# Designing a minibinder against DarP

The target is the dual-action ribosomal maturation protein DarP from a Gammaproteobacteria bacterium.

Target sequence: MTHQTEAQISDDQNDIDENEDWVSKSQLKRDSKDLQSLGKKLASFNPEQLAKVPLNDKLIDAVALAQKLSNKRGALKRHFQFIGKILRSIDVEPILDAVKAIEDTDNSSKLIFKTMEYWRDKIVADGDPAIDECCEQHDNMDRQKLRQLSRNLKQAPTDEKKTRFARQIFKEIQAVLNP

Starting binder: DLEEIYSAFLSQAIKIIERYEEASEKTSDPEELERIYLKFQRQFQTLFIVFKIFVKKEIKKEEEEEEE

In silico complex, binder last:
């Protein structure tokens, strides 16, 4: 039974602010799954990214072992449980902050890259109107070079040469949007 | 993955707003203020177009993974 337990667990107003104990058994389960996921995420990072995360020596060794175990499914599962246990015994907030910063950088880079692809493709398709649009948004864009490349692309006799001009258009955009 | 894409969009949108505010503080000329506003408005439109493309591709990717 049943109904009164649910009513007392219902956090619809001020109860959340008053009682840190509301993070009871349900929250602890979620934190355990989150810690194993954090361990898996750490194991997916390259060495440059890992250097930005404030790992203690035990975690450094554990994450390195996880990377070496990548093709041994059973051992890897047990090892992420071990990493999760280490993470539970420490303050993970600095690690979470570093991981979020790394992920935000990765996703920002992807979005900027997609923006560069958008402009390249639009310039290839539409020519001067797209070049004008791009230059109106980005003051340092080399309008004359883009026009020259766009004309060269349209006149190119082979797909290989068209691809080379498209790549040059992309590099002109990249020099401004992601130097 | 969708949450990360939304976070990246918000980060870029905030950067556009900050650049708009900084540029607007440097002039009181009404014609220059209108030019600055239109420039950053167009940057927002481009960012949103690119964001929608990225979100649609991520949704399609997740649907394909679920069909496996």
């Amino acid at each position: 039974m049943t109904h009164q337990t649910e009513a007392q667990i219902s956090d619809d107003q001020n109860d959340i602010d008053e009682n840190e104990d509301w993070v009871s058994k349900s929250q602890l389960k979620r934190d355990s799954k989150d810690l194993q996921s954090l361990g898996k995420k750490l194991a997916s990072f390259n060495p440059e990214q890992l250097a930005k995360v404030p790992l203690n020596d035990k975690l450094i060794d554990a994450v390195a072992l996880a990377q070496k175990l990548s093709n041994k499914r059973g051992a890897l599962k047990r090892h992420f449980q071990f990493i999760g246990k280490i993470l539970r015994s420490i303050d993970v907030e600095p690690i979470l902050d570093a991981v979020k910063a790394i992920e935000d950088t990765d996703n920002s880079s992807k979005l900027i890259f997609k923006t560069m692809e958008y402009w390249r493709d639009k310039i290839v398709a539409d020519g001067d109107p797209a070049i004008d649009e791009c230059c109106e948004q980005h003051d340092n864009m080399d309008r004359q070079k883009l026009r020259q490349l766009s004309r060269n692309l349209k006149q190119a006799p082979t797909d290989e040469k068209k691809t080379r001009f498209a790549r040059q258009i992309f590099k002109e955009i990249q020099a401004v949007l992601n130097p | 993955d969708l949450e990360e894409i939304y976070s990246a969009f918000l980060s870029q949108a905030i950067k556009i707003i900050e650049r708009y505010e900084e540029a607007s503080e440097k002039t009181s000329d009404p014609e220059e203020l209108e030019r600055i506003y239109l420039k950053f408005q167009r940057q927002f439109q481009t960012l949103f177009i690119v964001f929608k493309i990225f979100v649609k591709k991520e949704i399609k990717k997740e649907e394909e993974e679920e069909e496996e």

All structures and binding outcomes here are computational predictions, and none comes from an assay.

## Round 1: D1->S

Could D1->S, at the binder's N-terminus, weaken the interaction with the target?

Result: Unlikely; predicted binding stays similar to that of the parent, the best design so far. Neither aspartate nor serine makes a lasting contact here, so the negative charge seems to matter little in this pose. The starting design remains the parent.

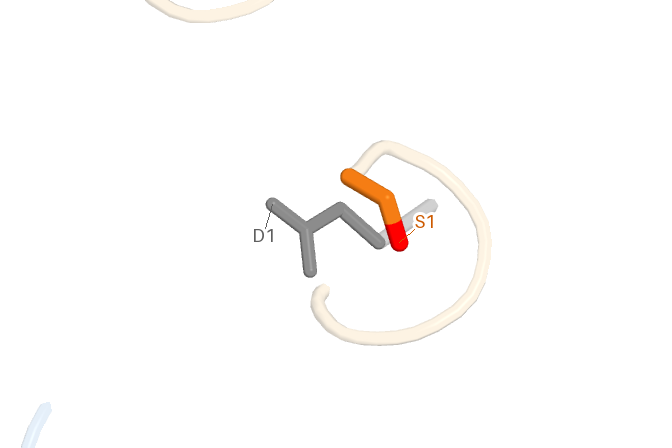
D1->S, with no target residue near enough to draw; close-ups show old side chains in gray, new ones in orange and target residues in blue. Each close-up shows one of several predicted models, with close polar atoms joined by dashes; the text counts only contacts that most of the models share.

## Round 2: K39->S

Does K39->S, in the binder's second helix, tend to improve or spoil binding?

Result: It is predicted to spoil it badly. The lysine lies against the target's Q137 and forms a salt bridge with D139, in the adjoining loop. The short, neutral serine makes only a hydrogen bond to the backbone of the target's E136, apparently a poor exchange when nothing else takes over the charge pair. The replacement is dropped.

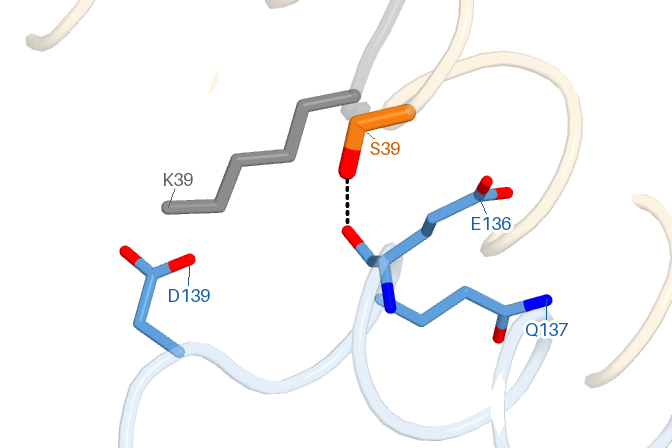
K39->S beside the target's E136, Q137 and D139.

## Round 3: T46->L and V50->K

Does the variant with T46->L and V50->K, both in helix 2, represent an improvement?

Result: No, it is a large predicted regression, and the binder cannot be placed reliably. In the parent, T46 rests against the target's Y118 and W119 and hydrogen bonds to Q137, while V50 nestles among K114, T115 and Y118. Leucine lacks the hydroxyl for that bond, and lysine brings a positive charge near the target's K114. Either could be responsible, and neither is kept.

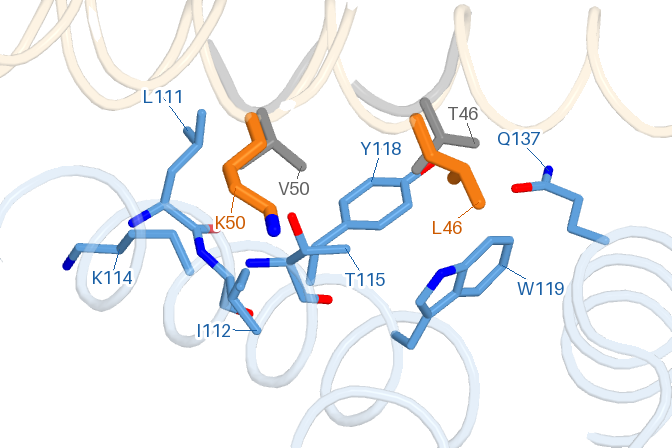
T46->L and V50->K overlaid on the parent's pose, near the target's K114, Y118, W119 and Q137.

## Round 4: K39->N, R42->T and V50->T

Could K39->N, R42->T and V50->T, all along helix 2, weaken the interaction?

Result: Yes, they likely weaken it greatly, and no trustworthy pose emerges. The parent's K39 and R42 form salt bridges with the target's D139 and E136, respectively, which neutral asparagine and threonine cannot do. At position 50, threonine keeps valine's shape but swaps a methyl for a polar hydroxyl. These effects cannot be separated, and the parent stands.

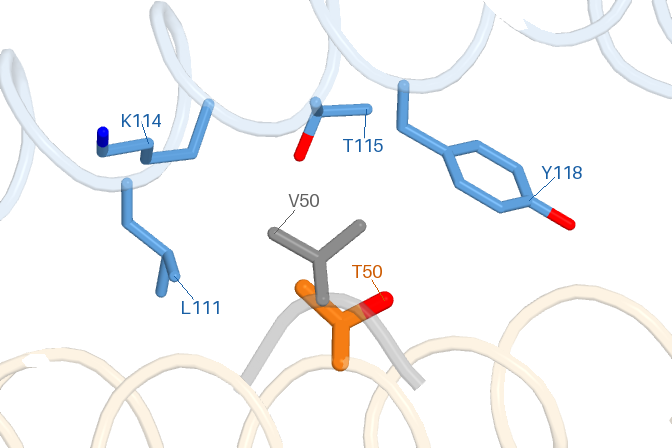
V50->T overlaid on the parent's pose, with the target's L111, K114, T115 and Y118.

## Round 5: F51->M

Is F51->M, in helix 2, likely to improve or spoil binding?

Result: It seems to do neither in the prediction. Phenylalanine only grazes the target's L111, and so does methionine. One hydrophobic side chain can apparently stand in for another at this fringe position. The parent keeps F51.

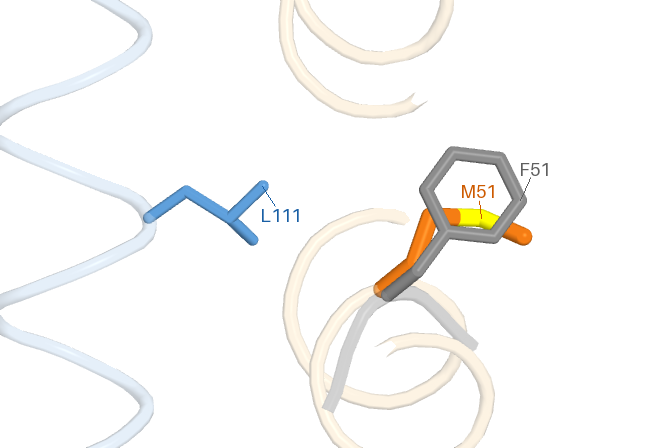
F51->M next to the target's L111.

## Round 6: R42->K and V50->A

Do R42->K and V50->A, both in helix 2, add up to an improvement?

Result: No, they are a predicted regression. Lysine preserves the arginine's salt bridge with the target's E136 and its contact with Q137. Alanine still meets the target's K114 and T115 but no longer reaches Y118. That lost contact with an aromatic ring is the likelier cause, although the replacements are not tested separately. Both are discarded.

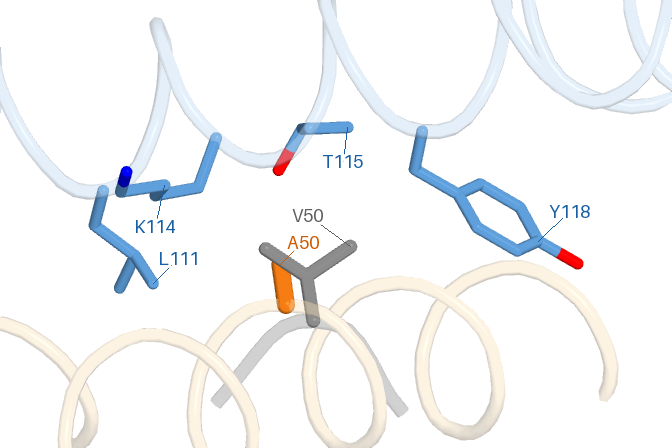
V50->A among the target's L111, K114, T115 and Y118.

## Round 7: T46->S and K57->Y

Could T46->S and K57->Y, both in helix 2, weaken the interaction?

Result: Yes, the model expects much weaker binding and finds no dependable pose. Serine keeps the hydroxyl of T46 but lacks its methyl, which may be needed against the target's Y118 and W119. Tyrosine adds bulk but removes a positive charge near the target's K114, which should ease repulsion. Suspicion therefore leans toward position 46, without proof. The parent is unchanged.

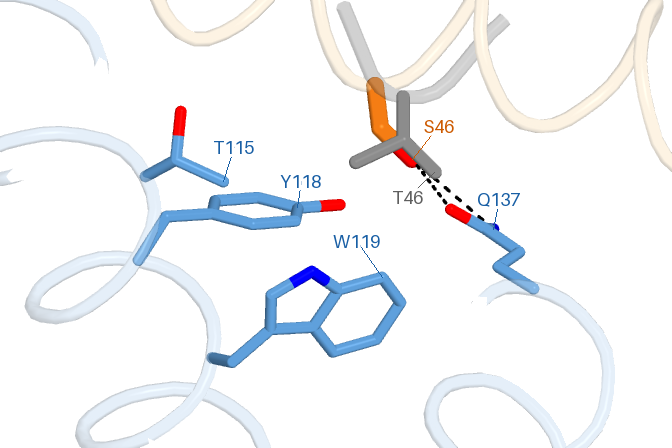
T46->S with the target's T115, Y118, W119 and Q137.

## Round 8: Q43->S and V50->A

Do Q43->S and V50->A, in helix 2, tend to improve or spoil binding?

Result: They are predicted to spoil it severely, leaving the binder's position uncertain. The parent's Q43 lies along the target's Q137 and hydrogen bonds to its backbone, a reach serine probably cannot match. The fall is steeper than in round 6, which also includes V50->A, suggesting that shortening Q43 carries its own cost. Neither replacement is kept.

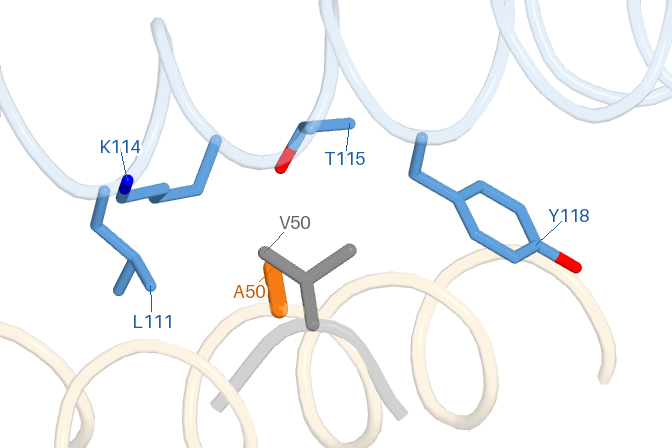
V50->A with the target's L111, K114, T115 and Y118.

## Round 9: F9->Y and K39->A

Is the variant with F9->Y in helix 1 and K39->A in helix 2 an improvement?

Result: No, predicted binding is worse. Tyrosine brushes the target's L111 just as phenylalanine does. Alanine keeps contact with the target's Q137 but gives up the salt bridge to D139, the more plausible source of the decline. A new hydrogen bond from the binder's S7 to the target's K100 does not appear to make up for it. The parent stays.

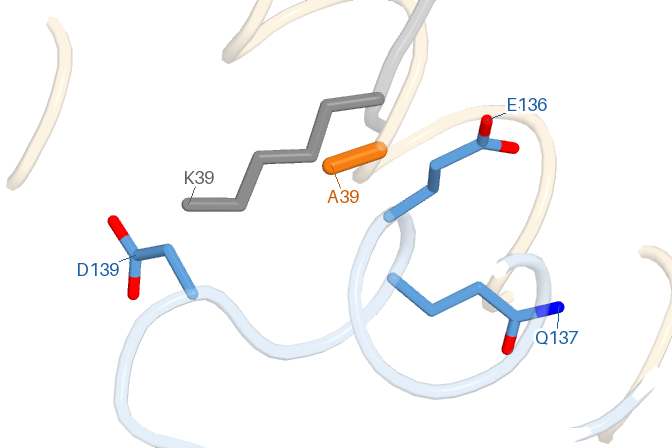
K39->A near the target's E136, Q137 and D139.

## Round 10: E4->S

Could E4->S, early in helix 1, weaken the interaction?

Result: Unlikely; it is predicted to strengthen it. The glutamate sits close to the target's E103, where the negative charges should repel. Serine instead rests against E103 and hydrogen bonds to it, so the gain probably comes from turning repulsion into attraction. The binder's D1, also acidic, now lies near that same target residue. This variant becomes the parent.

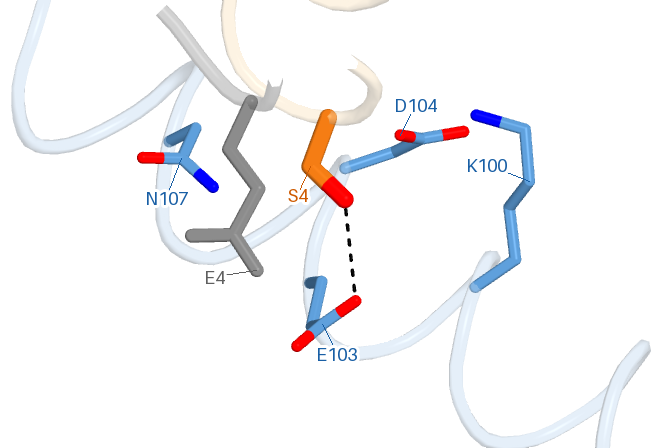
E4->S facing the target's K100, E103, D104 and N107.

## Round 11: A8->G, R42->K and K57->Y

Do A8->G in helix 1 and R42->K and K57->Y in helix 2 improve or spoil binding?

Result: Together they seem to do neither in the model. Alanine sits snugly against the target's N107 and S108, whereas glycine only skims that surface. Lysine 42 keeps the salt bridge to the target's E136, and tyrosine 57 leans on the target's K114 instead of repelling it.

Elsewhere, the binder's S4 and Q12 gain hydrogen bonds to N107 and S108, respectively, and F51 settles against L111, while Q43 leaves the target's H138. Gains and losses may cancel. Nothing is carried forward, but the tolerance of K57->Y here adds to the suspicion of T46->S in round 7.

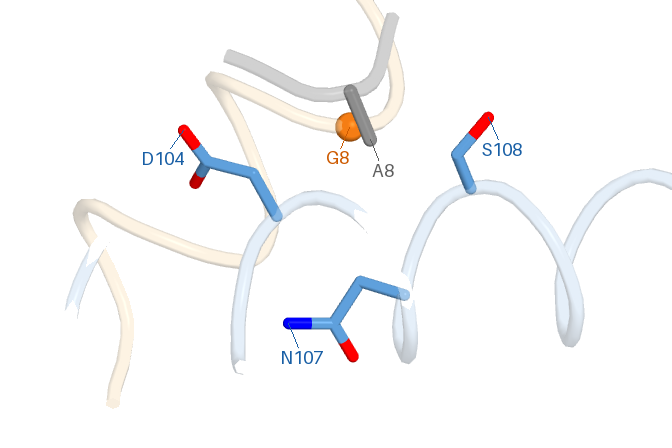
A8->G beside the target's D104, N107 and S108.

## Round 12: I5->P, K39->I and L47->K

Do I5->P in helix 1 and K39->I and L47->K in helix 2 represent an improvement?

Result: No, they bring a steep predicted regression, with no convincing placement of the binder. In the parent, I5 contacts the target's N107, K39 pairs with D139, and L47 lies against L111. Proline can distort a helix, isoleucine cannot form a salt bridge, and lysine puts a charge into a hydrophobic contact. Any of these could contribute, and all are dropped.

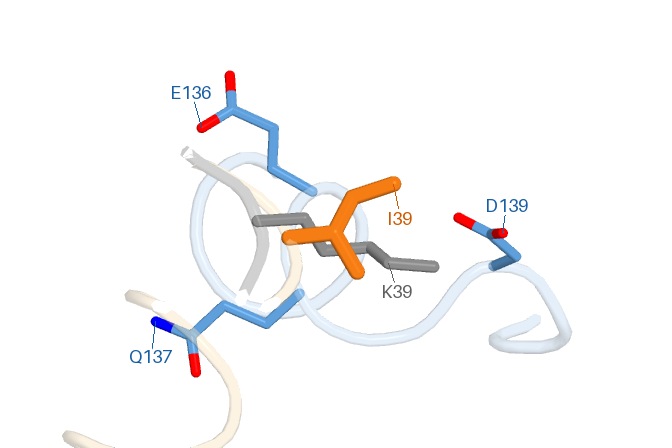
K39->I overlaid on the parent's pose, near the target's E136, Q137 and D139.

## Round 13: Q12->T, K39->S and E68->Q

Could Q12->T in helix 1, K39->S in helix 2 and E68->Q at the C-terminus weaken the interaction?

Result: Yes, they likely weaken it a great deal. Threonine 12 trades glutamine's contacts with the target's L111 and I112 for a hydrogen bond to S108. Serine 39 touches the target's Q137 and bonds to its backbone but loses the salt bridge with D139. The binder's R42 gains a backbone hydrogen bond to Q137, and position 68 loses only a faint contact with the target's R73. Given round 2, K39->S could account for much of the fall. The parent is retained.

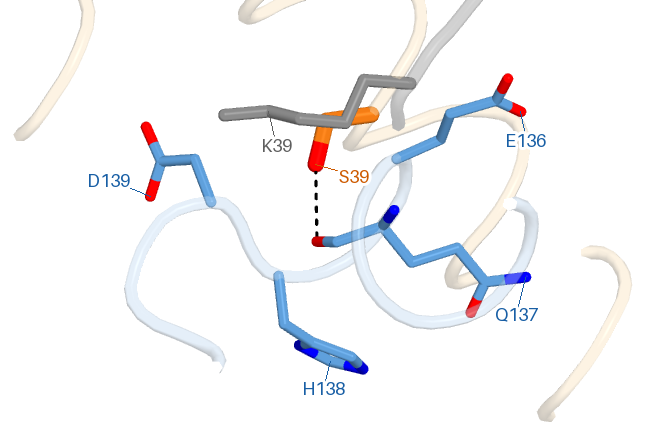
K39->S with the target's E136, Q137, H138 and D139.

## Round 14: Q12->E

Does Q12->E, in helix 1, tend to improve or spoil binding?

Result: Neither, as far as the prediction shows. Glutamate is about as long as glutamine and keeps the contacts with the target's L111 and I112. It also touches and hydrogen bonds to S108, while the binder's S4 gains bonds to the target's E103, D104 and N107. The contacts do not explain why these additions bring no benefit. Q12 stays.

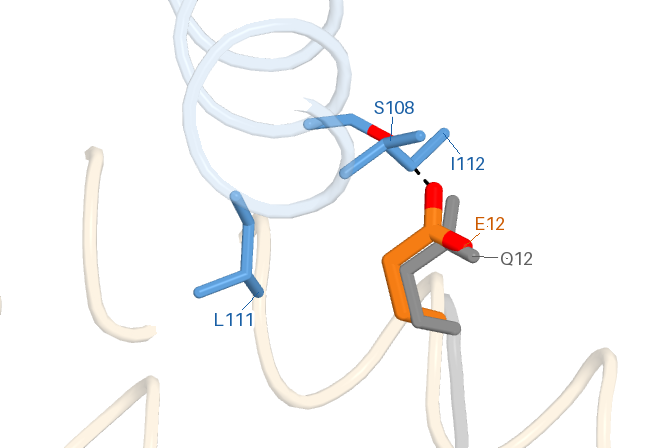
Q12->E against the target's S108, L111 and I112.

## Round 15: D1->S and K57->E

Does combining D1->S at the N-terminus with K57->E in helix 2 represent an improvement?

Result: Yes, a predicted improvement. Serine 1 replaces an acid near the target's E103 and hydrogen bonds to it through the binder's backbone. Glutamate 57 turns a like-charge encounter with the target's K114 into a salt bridge. The binder's S4 gains bonds to E103 and D104, although S7 loses its bond to D104 and Q43 its contact with H138.

D1->S alone makes no clear difference in round 1, but there D1 is not yet near E103, so the credit cannot be assigned to K57->E alone. Both enter the new parent.

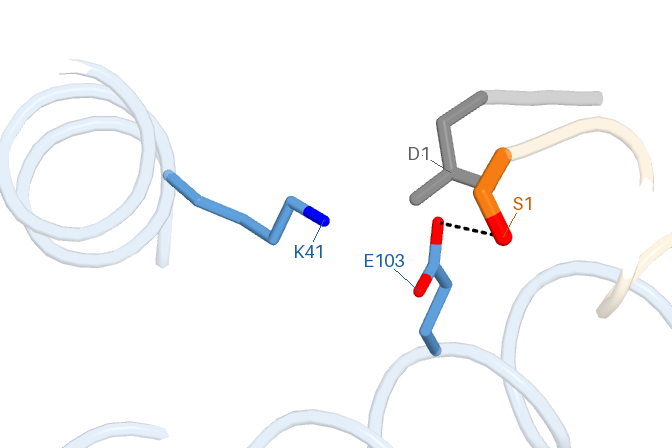
D1->S with the target's K41 and E103.

## Round 16: K39->G

Could K39->G, in helix 2, weaken the interaction?

Result: Unlikely; computed binding stays similar. Glycine loses the contacts with the target's Q137 and D139, but the binder's R19 steps in, forming a salt bridge with D139 and hydrogen bonds to the backbone of E136 and Q137. Meanwhile the binder's I5, A8 and R42 ease away from N107, S108 and Q137, respectively. The substitute charge pair may explain why losing lysine is tolerated here and costly in earlier rounds. The parent keeps K39.

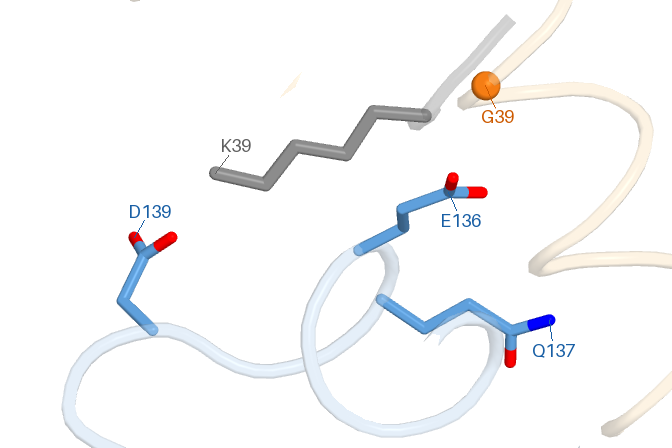
K39->G near the target's E136, Q137 and D139.

## Round 17: V50->L

Is V50->L, in helix 2, likely to improve or spoil binding?

Result: It is predicted to spoil it sharply. Leucine meets the same target residues as valine, K114, T115 and Y118, but the binder's neighboring I49 loses contact with Y118. The longer side chain may wedge the helix outward, though the contacts only partly explain so large a fall. With the earlier rounds, this suggests a site closely fitted to valine, which stays.

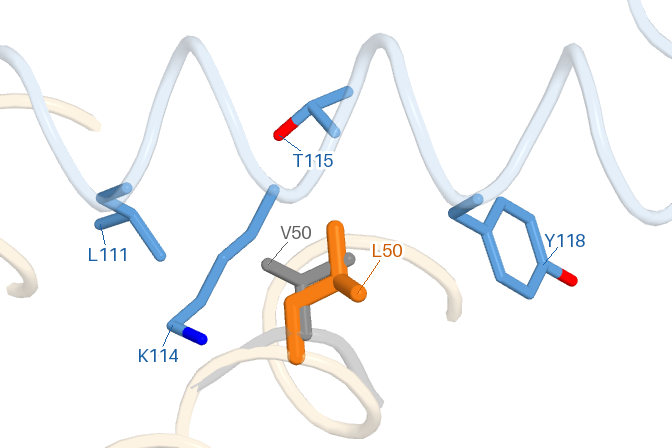
V50->L among the target's L111, K114, T115 and Y118.

## Round 18: S7->R, S11->R and R42->G

Do S7->R and S11->R in helix 1, with R42->G in helix 2, represent an improvement?

Result: Yes, predicted binding improves. Serine 7 only brushes the target's K100 and D104, whereas arginine forms a salt bridge with D104 and lies along K100 despite their like charges. Arginine 11 hydrogen bonds to the target's S108, where serine has no lasting contact.

Glycine 42 gives up the salt bridge with the target's E136 but makes a backbone hydrogen bond to Q137, and the binder's Q43 regains contact with H138. The arginines' longer reach plausibly helps, but no replacement is isolated. All three are kept.

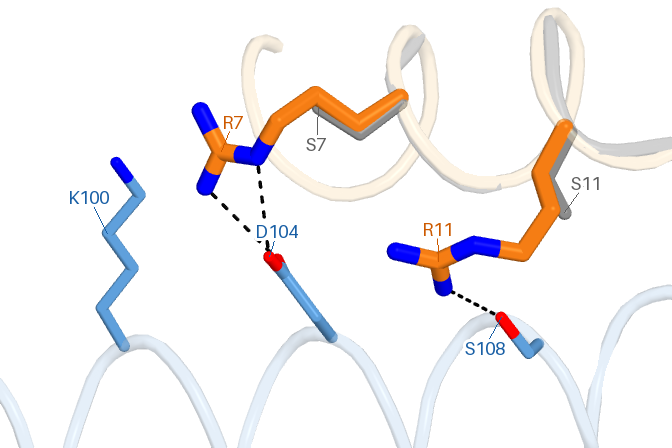
S7->R and S11->R with the target's K100, D104 and S108.

## The resulting design

The best design carries D1->S, E4->S, S7->R, S11->R, R42->G and K57->E. It is predicted to bind far better than the starting design, with a confidently modelled interface.

Final binder: SLESIYRAFLRQAIKIIERYEEASEKTSDPEELERIYLKFQGQFQTLFIVFKIFVKEEIKKEEEEEEE

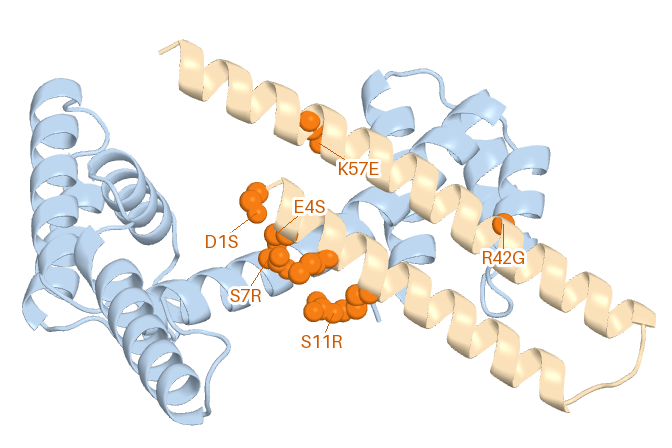
The whole final complex, with the target pale blue, the binder pale orange and side chains that differ from the start as orange spheres.

## What does DarP want from a binder?

The predictions favor a close-fitting, largely hydrophobic center. The binder's T46, L47, I49, V50 and F54 cover the target's L111, K114, T115, Y118 and W119, with A8 and Q12 alongside. Valine at 50 and threonine at 46, whose hydroxyl also reaches the target's Q137, look worth preserving. Every variant altering either fares worse, though only V50->L is tested alone.

Around the target's Q137 and D139, the predictions favor a long polar side chain at binder position 43 and a positive partner for D139, supplied in the final design by K39 and R35. The salt bridge from position 42 to the target's E136 appears dispensable, at least alongside the new arginines.

At the edges, they favor small hydrogen-bonding residues at binder positions 1 and 4 near the target's E103, arginines at 7 and 11 reaching D104 and S108, and an acid at 57 facing K114. The things to avoid are acids beside the target's E103, changes of size or added charge in the center, and leaving D139 without a partner.